Minibinder variants against a Streptomyces SDR family oxidoreductase

The target was an SDR family NAD(P)-dependent oxidoreductase from Streptomyces.

Target sequence: MRGVLCGRPVVVADWDTVYELNLRYVARAVRRVLRLFLEQGTGGNIVGIGSVTGFMAAPMQAGYGAAKAGLHSLARTVAAEYAADGIRMNVVAGGAISTAVNAGPSDAWVPEIPAGRYGTSEEMAAAAVYLASDESRYVTGQQIVLDGGV

Starting binder sequence: MSEAEKLAKLIKKRRKKKLRRKGYKIKSDEDLNQIVFTPSDDLSEIDEPFKQLGNKKPVNVLISSSDSDN

Structure prediction before any mutation:
């Protein structure tokens, strides 16, 4: 059995680390925030950062994708359960985004992106700002997917 | 700085710009009415900042936990 599921180990990582950083921490943060929102009675808004790996096959990223699928599911359930309390939760789900981690090597995935390029962190930020604003007040339990048409 | 933290800073910068274009006076991060979490943050320390912001209007919470590599 390999040291990671379905891929080469990047840092000899295990499922516990990937789960903790990408789902468990988020769930704990959401739980505490919901308690505070309800205690103060003001409603509230939560924006999470997801990934297309939560609903598309991503070789070598099985654990990450599983954690992100859990995040997307958590957001839908929280949104449905707390909408009556004026609480929204939505996710920005990125595809291939050019970041400092991805900025070094040329990536062969560009030919598979209909838009012909990676997205940018600024484009991710724009979607998050929309979901943080009152302009999205009827949007809850949803994800905005930024993948260039993949 | 992690990619999650870098994205959170970009979001903050863009929110400041948008609110300023709408005529709001944004002089500090506290004016954003926003709390940000990354996995490096200690959840036991959120109550005080949250109570300072949330008593008057809904707080915007950003949870930025996405790094493509662990």
């Amino acid at each position: 059995m390999r040291g990671v599921l379905c891929g080469r180990p990047v840092v000899v990582a295990d499922w516990d680390t990937v789960y903790e950083l990408n789902l468990r921490y988020v769930a704990r943060a959401v739980r505490r925030v919901l308690r505070l929102f309800l205690e103060q009675g003001t409603g509230g808004n939560i924006v999470g950062i997801g990934s297309v790996t939560g609903f598309m096959a991503a070789p070598m990223q099985a654990g990450y994708g599983a954690a992100k699928a859990g995040l997307h599911s958590l957001a839908r359930t929280v949104a449905a359960e707390y909408a009556a309390d004026g609480i929204r939760m939505n996710v920005v789900a990125g595809g291939a985004i050019s970041t400092a981690v991805n900025a070094g090597p040329s990536d062969a995935w560009v030919p598979e992106i209909p838009a012909g390029r990676y997205g940018t962190s600024e484009e991710m930020a724009a979607a998050a700002v929309y979901l943080a604003s009152d302009e999205s007040r009827y949007v809850t339990g949803q994800q905005i997917v930024l993948d260039g048409g993949v | 700085m992690s990619e999650a933290e870098k994205l959170a800073k970009l979001i903050k910068k863009r929110r400041k710009k948008k609110l300023r274009r709408k005529g709001y006076k944004i002089k500090s991060d506290e004016d954003l009415n926003q709390i940000v979490f990354t996995p490096s943050d200690d959840l036991s320390e959120i109550d005080e900042p949250f109570k300072q912001l949330g008593n008057k209007k809904p707080v915007n919470v950003l949870i930025s936990s996405s790094d493509s590599d662990n």

All structures and binding outcomes here came from computational prediction, not from measurement.

The first variant, D69E, left predicted binding about the same and was not kept. In the binder's C-terminal tail, D69 had no steady contact. The longer glutamate reached target V18 and Y64 and hydrogen bonded to the Y64 backbone, but these contacts brought no evident benefit.

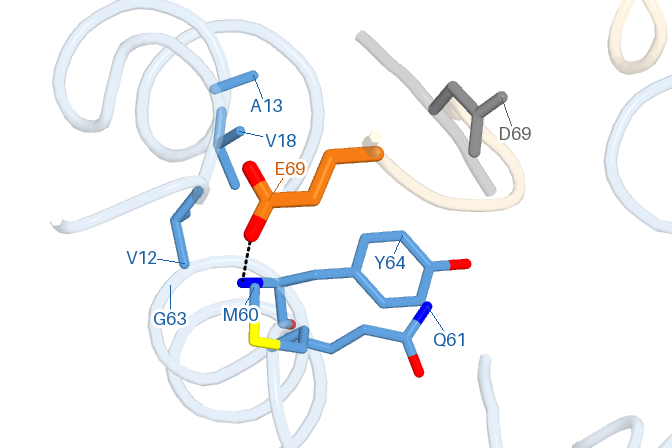
D69E near target V18 and Y64, with the old side chain in gray, the new one in orange and target residues in blue. The close-ups each come from a single predicted structure, whose polar contacts are dashed; the text follows the consensus of the predictions, so the two can differ.

L7V/F50M was predicted to bind far worse than the starting design and was dropped. L7, in the binder's helix, had rested against target I49 and A125, while F50, in a loop, had covered target L36, F37 and Q40. The model could not place this variant reliably, so there were no new contacts to compare. Either swap may have weakened a hydrophobic anchor.

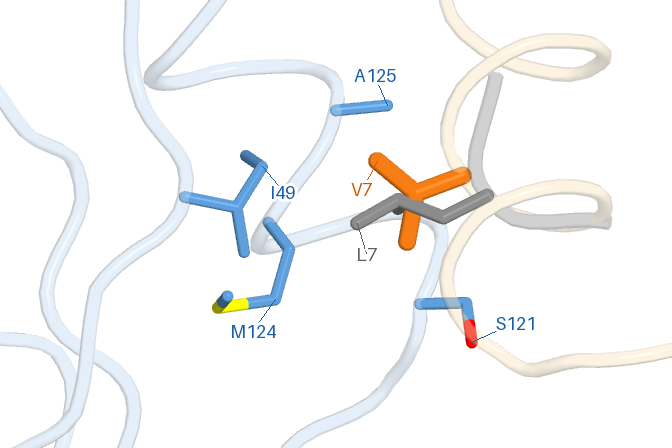
L7V with target I49, S121, M124 and A125.

With F37L, predicted affinity was higher, making this the best design so far. In the binder's first strand, phenylalanine had touched target Y25 and V33, and leucine retained only Y25. Elsewhere, binder L10 gained contact with target A125 and binder D47 with target L36, while binder D41 lost its backbone hydrogen bond to Y25. The smaller side chain may have let its surroundings settle, though the contacts offered no clear explanation.

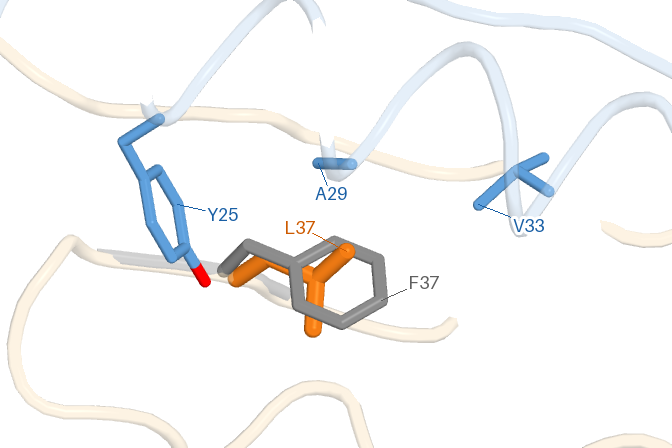
F37L with target Y25, A29 and V33.

Adding E48K/N60L was predicted to boost binding greatly, and both swaps were carried forward. Loop position 48 went from no steady contact to grazing target L36. In the binder's second strand, N60 had hydrogen bonded to target N45 and the backbone of A132. The pose shifted, and L60 lay against target V33 while its backbone paired with target N45 and V47. Binder D41 regained its bond to target Y25, and binder K22 lost its salt bridge to target E135. A nonpolar side chain plausibly suited the surface beside this strand pairing, but neither swap was tested alone.

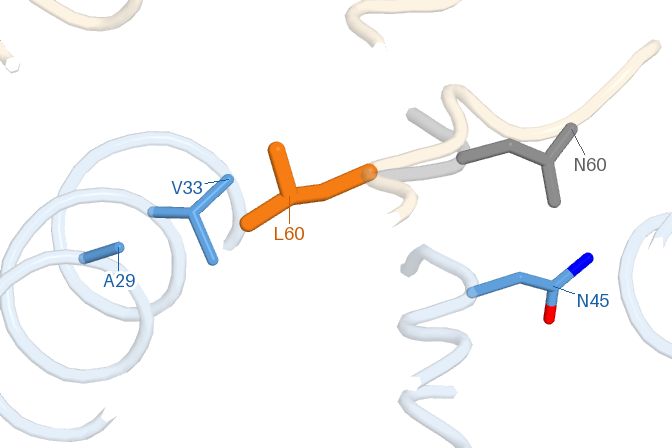
N60L with target A29, V33 and N45, the old binder overlaid on the new pose.

P58S/S64T ranked about level with the best design so far and was set aside. Just before the second strand, serine kept proline's contact with target F37 and its backbone bond to N45, but lost target T42 and G44. Just after the strand, threonine preserved serine's hydrogen bond to target K68 and added bonds to N22 and the I49 backbone. Gains and losses may have offset each other.

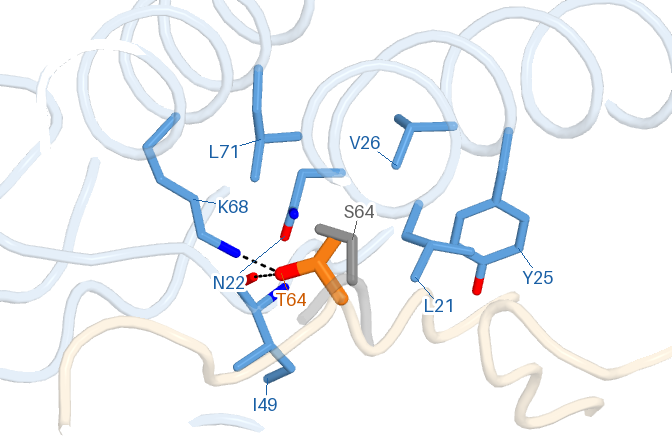
S64T with target residues including N22, I49 and K68.

The predicted effect of I46T/I63M was negative, and the pair was discarded. Loop residue I46 had nestled against target A29 and R32, whereas threonine hydrogen bonded to R32 and touched V33. In the second strand, position 63 contacted target I49 before and after. A smaller, polar residue may have covered the target helix less well, although methionine could also have contributed.

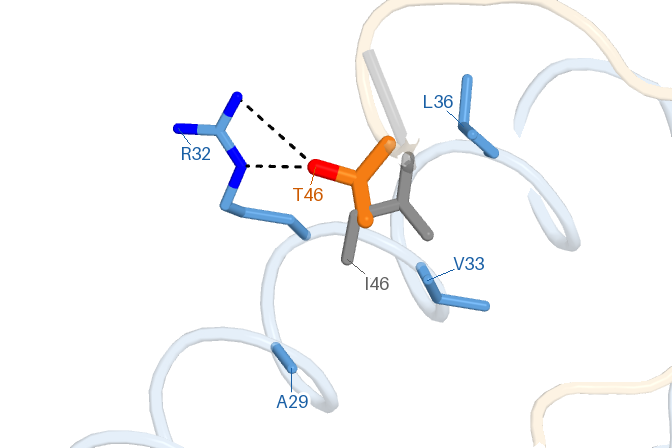
I46T with target A29, R32, V33 and L36.

I63V made no appreciable difference to predicted affinity and was not adopted. Valine still reached target I49. Both residues are β-branched and suit a strand, so the extra carbon of isoleucine seemed dispensable.

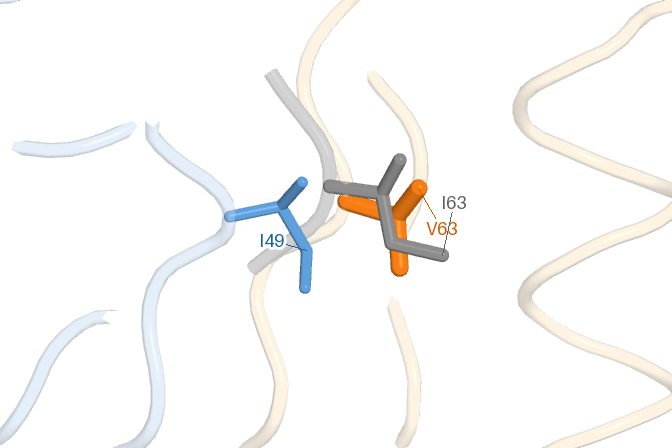
I63V with target I49.

F50E/S65T ranked far lower and was dropped. Binder F50 had spread across target V33, L36 and F37, with a backbone hydrogen bond to Q40, but glutamate held no steady contact. In the tail, S65 had made a backbone bond to target N22, while threonine only brushed L21. Replacing an aromatic ring with a charge beside a hydrophobic patch was a likely cost, though not separable from the tail swap.

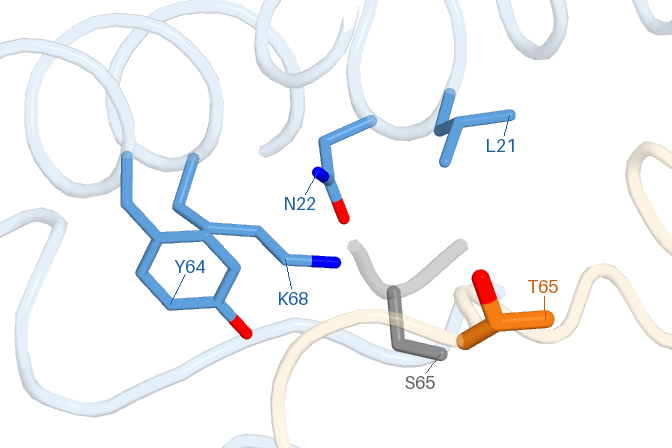
S65T with target L21, N22, Y64 and K68.

R15W was predicted to diminish binding and was not kept. From the binder's helix, arginine had touched target V129 and hydrogen bonded to the backbone of A132. Tryptophan lay against target V129, A132 and S133 but lacked that bond. The broader packing apparently did not make up for losing a flexible hydrogen bond donor.

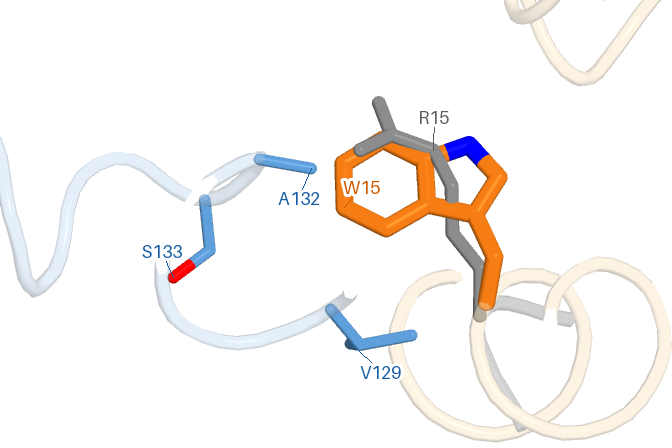
R15W with target V129, A132 and S133.

Predicted binding held roughly steady with K18N/S68K, and the best design so far stayed in place. Helix residue K18 gave up its salt bridge to target E135, leaving an asparagine that skimmed V129. Tail position 68 went from no steady contact to a faint one with target Q61. The salt bridge therefore seemed to matter little.

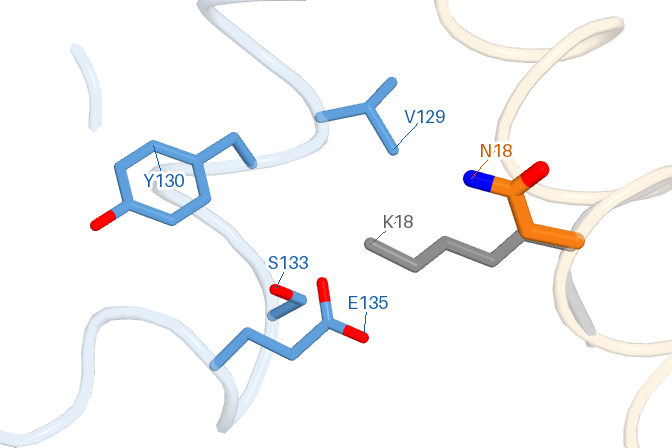
K18N with target V129, Y130, S133 and E135.

For D69Y, the predicted effect was neutral, and the swap was left out. Tyrosine leaned on target Q61, where aspartate had found no stable partner. As with D69E, a new contact from this probably mobile end added little.

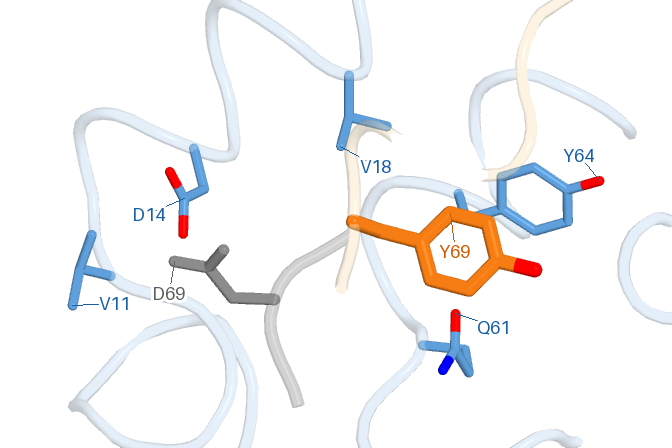
D69Y with target residues including Q61 and Y64.

L7E/R14F, both in the binder's helix, gave lower predicted affinity and was discarded. L7 had sat against target I49, M124 and A125, whereas glutamate only grazed I49 and M124. R14 had formed a salt bridge with target E122 and lain along A126 and V129. Phenylalanine touched target E122, A125 and A126 but could not pair with the charge. Lost hydrophobic packing, the lost salt bridge or both could have been responsible.

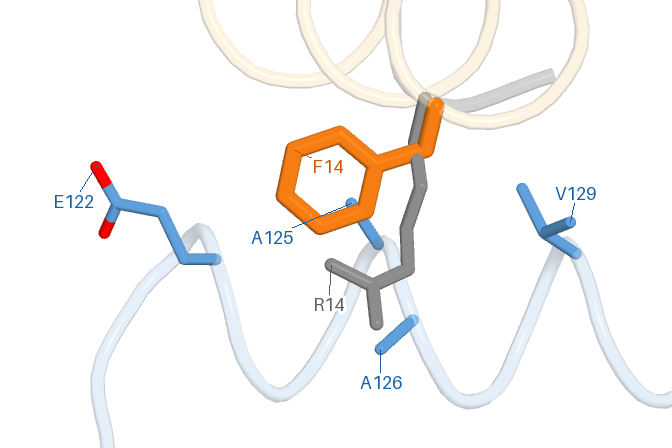
R14F with target E122, A125, A126 and V129.

F50Q/L60G was predicted to bind much worse and was also dropped. Glutamine kept none of phenylalanine's contacts with target V33, L36, F37 and Q40. Glycine retained the backbone bonds to target N45 and V47 but had no side chain to cover V33. Strand pairing thus appeared insufficient without the neighboring hydrophobic contacts, and glycine may also have loosened the strand.

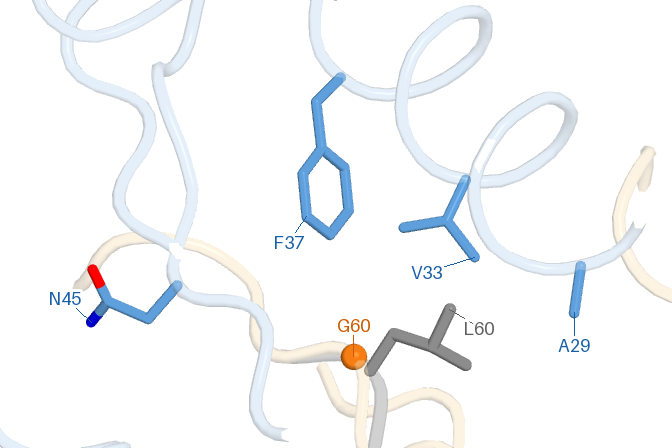
L60G with target A29, V33, F37 and N45.

S66A ranked essentially the same and was not carried forward. Serine and alanine both made only glancing contact with target Y64, suggesting that this tail hydroxyl contributed little.

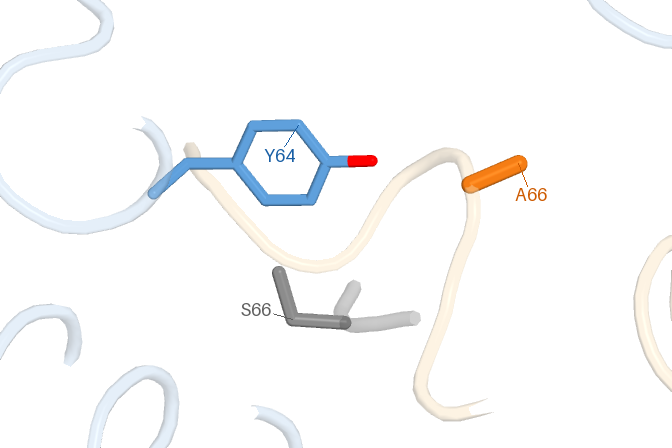
S66A with target Y64, the old binder overlaid on the new pose.

P58D/S64A lowered predicted affinity and was set aside. The pose shifted, and aspartate lost proline's contacts with target F37, T42 and G44, along with the backbone bond to N45. Alanine touched target I49 but gave up serine's contact with N22 and hydrogen bond to K68. The tolerated P58S/S64T had preserved the N45 and K68 bonds, so losing the grip at one or both ends of the strand was a plausible cause.

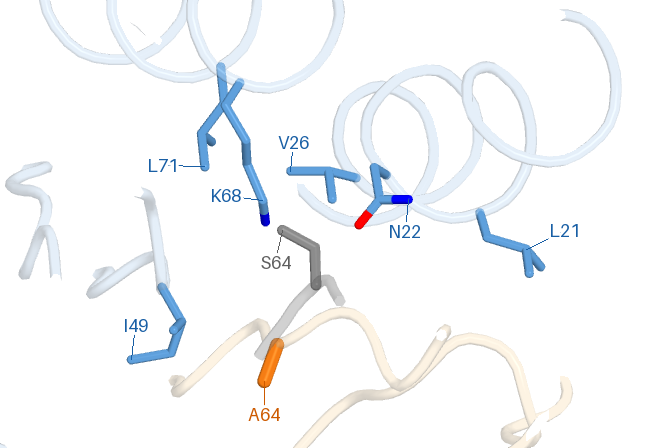
S64A with target residues including N22, I49 and K68.

E45K/K56E was predicted to bind better and became the best design so far. Loop position 45 had no steady target contact before or after. The other loop swap removed a salt bridge from binder K56 to target D134, and glutamate found no new partner. The contacts did not explain the gain.

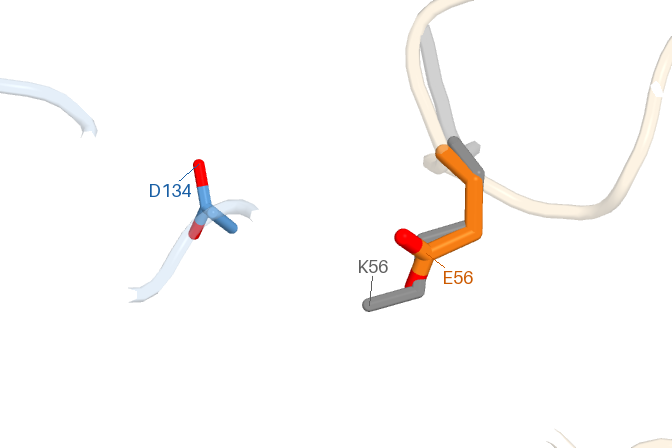
K56E with target D134.

The best design overall carried F37L/E45K/E48K/K56E/N60L. It ranked far higher than the starting design, with a confidently predicted interface.

Final binder sequence: MSEAEKLAKLIKKRRKKKLRRKGYKIKSDEDLNQIVLTPSDDLSKIDKPFKQLGNEKPVLVLISSSDSDN

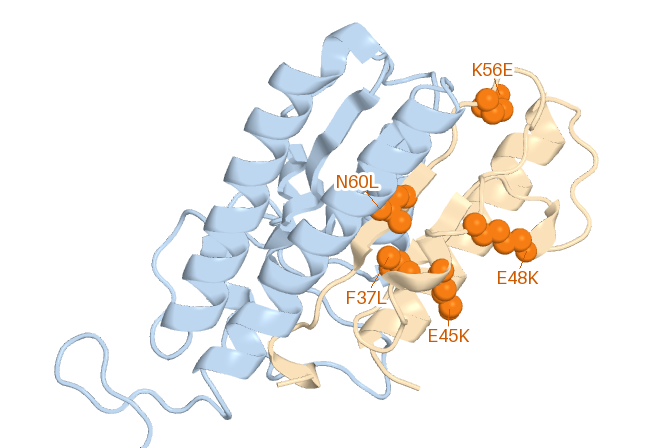
The final complex, with the target in pale blue, the binder in pale orange and side chains that differ from the start as orange spheres.

For this target, the predictions favored a binder strand paired with target N45, V47 and I49 and flanked by hydrophobic side chains. Binder F50 covered target V33, L36 and F37, with binder L60 beside it on V33, while binder L43 and I46 lay along the same target helix. Every variant that replaced F50 fared far worse, although each carried a second swap. Leucine was preferred to phenylalanine at binder position 37, and isoleucine or valine served at 63. At the strand's ends, the predictions accepted proline or serine at 58 and a small hydroxyl side chain at 64, facing target K68.

On the binder's helix, the predictions favored keeping nonpolar L7 and I11 against the surface around target A125, and arginine at 14 and 15. They argued against aromatics at those two positions, and against small, polar or charged replacements for the hydrophobic anchors, with the caution that most of this evidence came from paired swaps. Extra contacts from the end of the tail offered no predicted gain, and the salt bridges to target D134 and E135 appeared dispensable.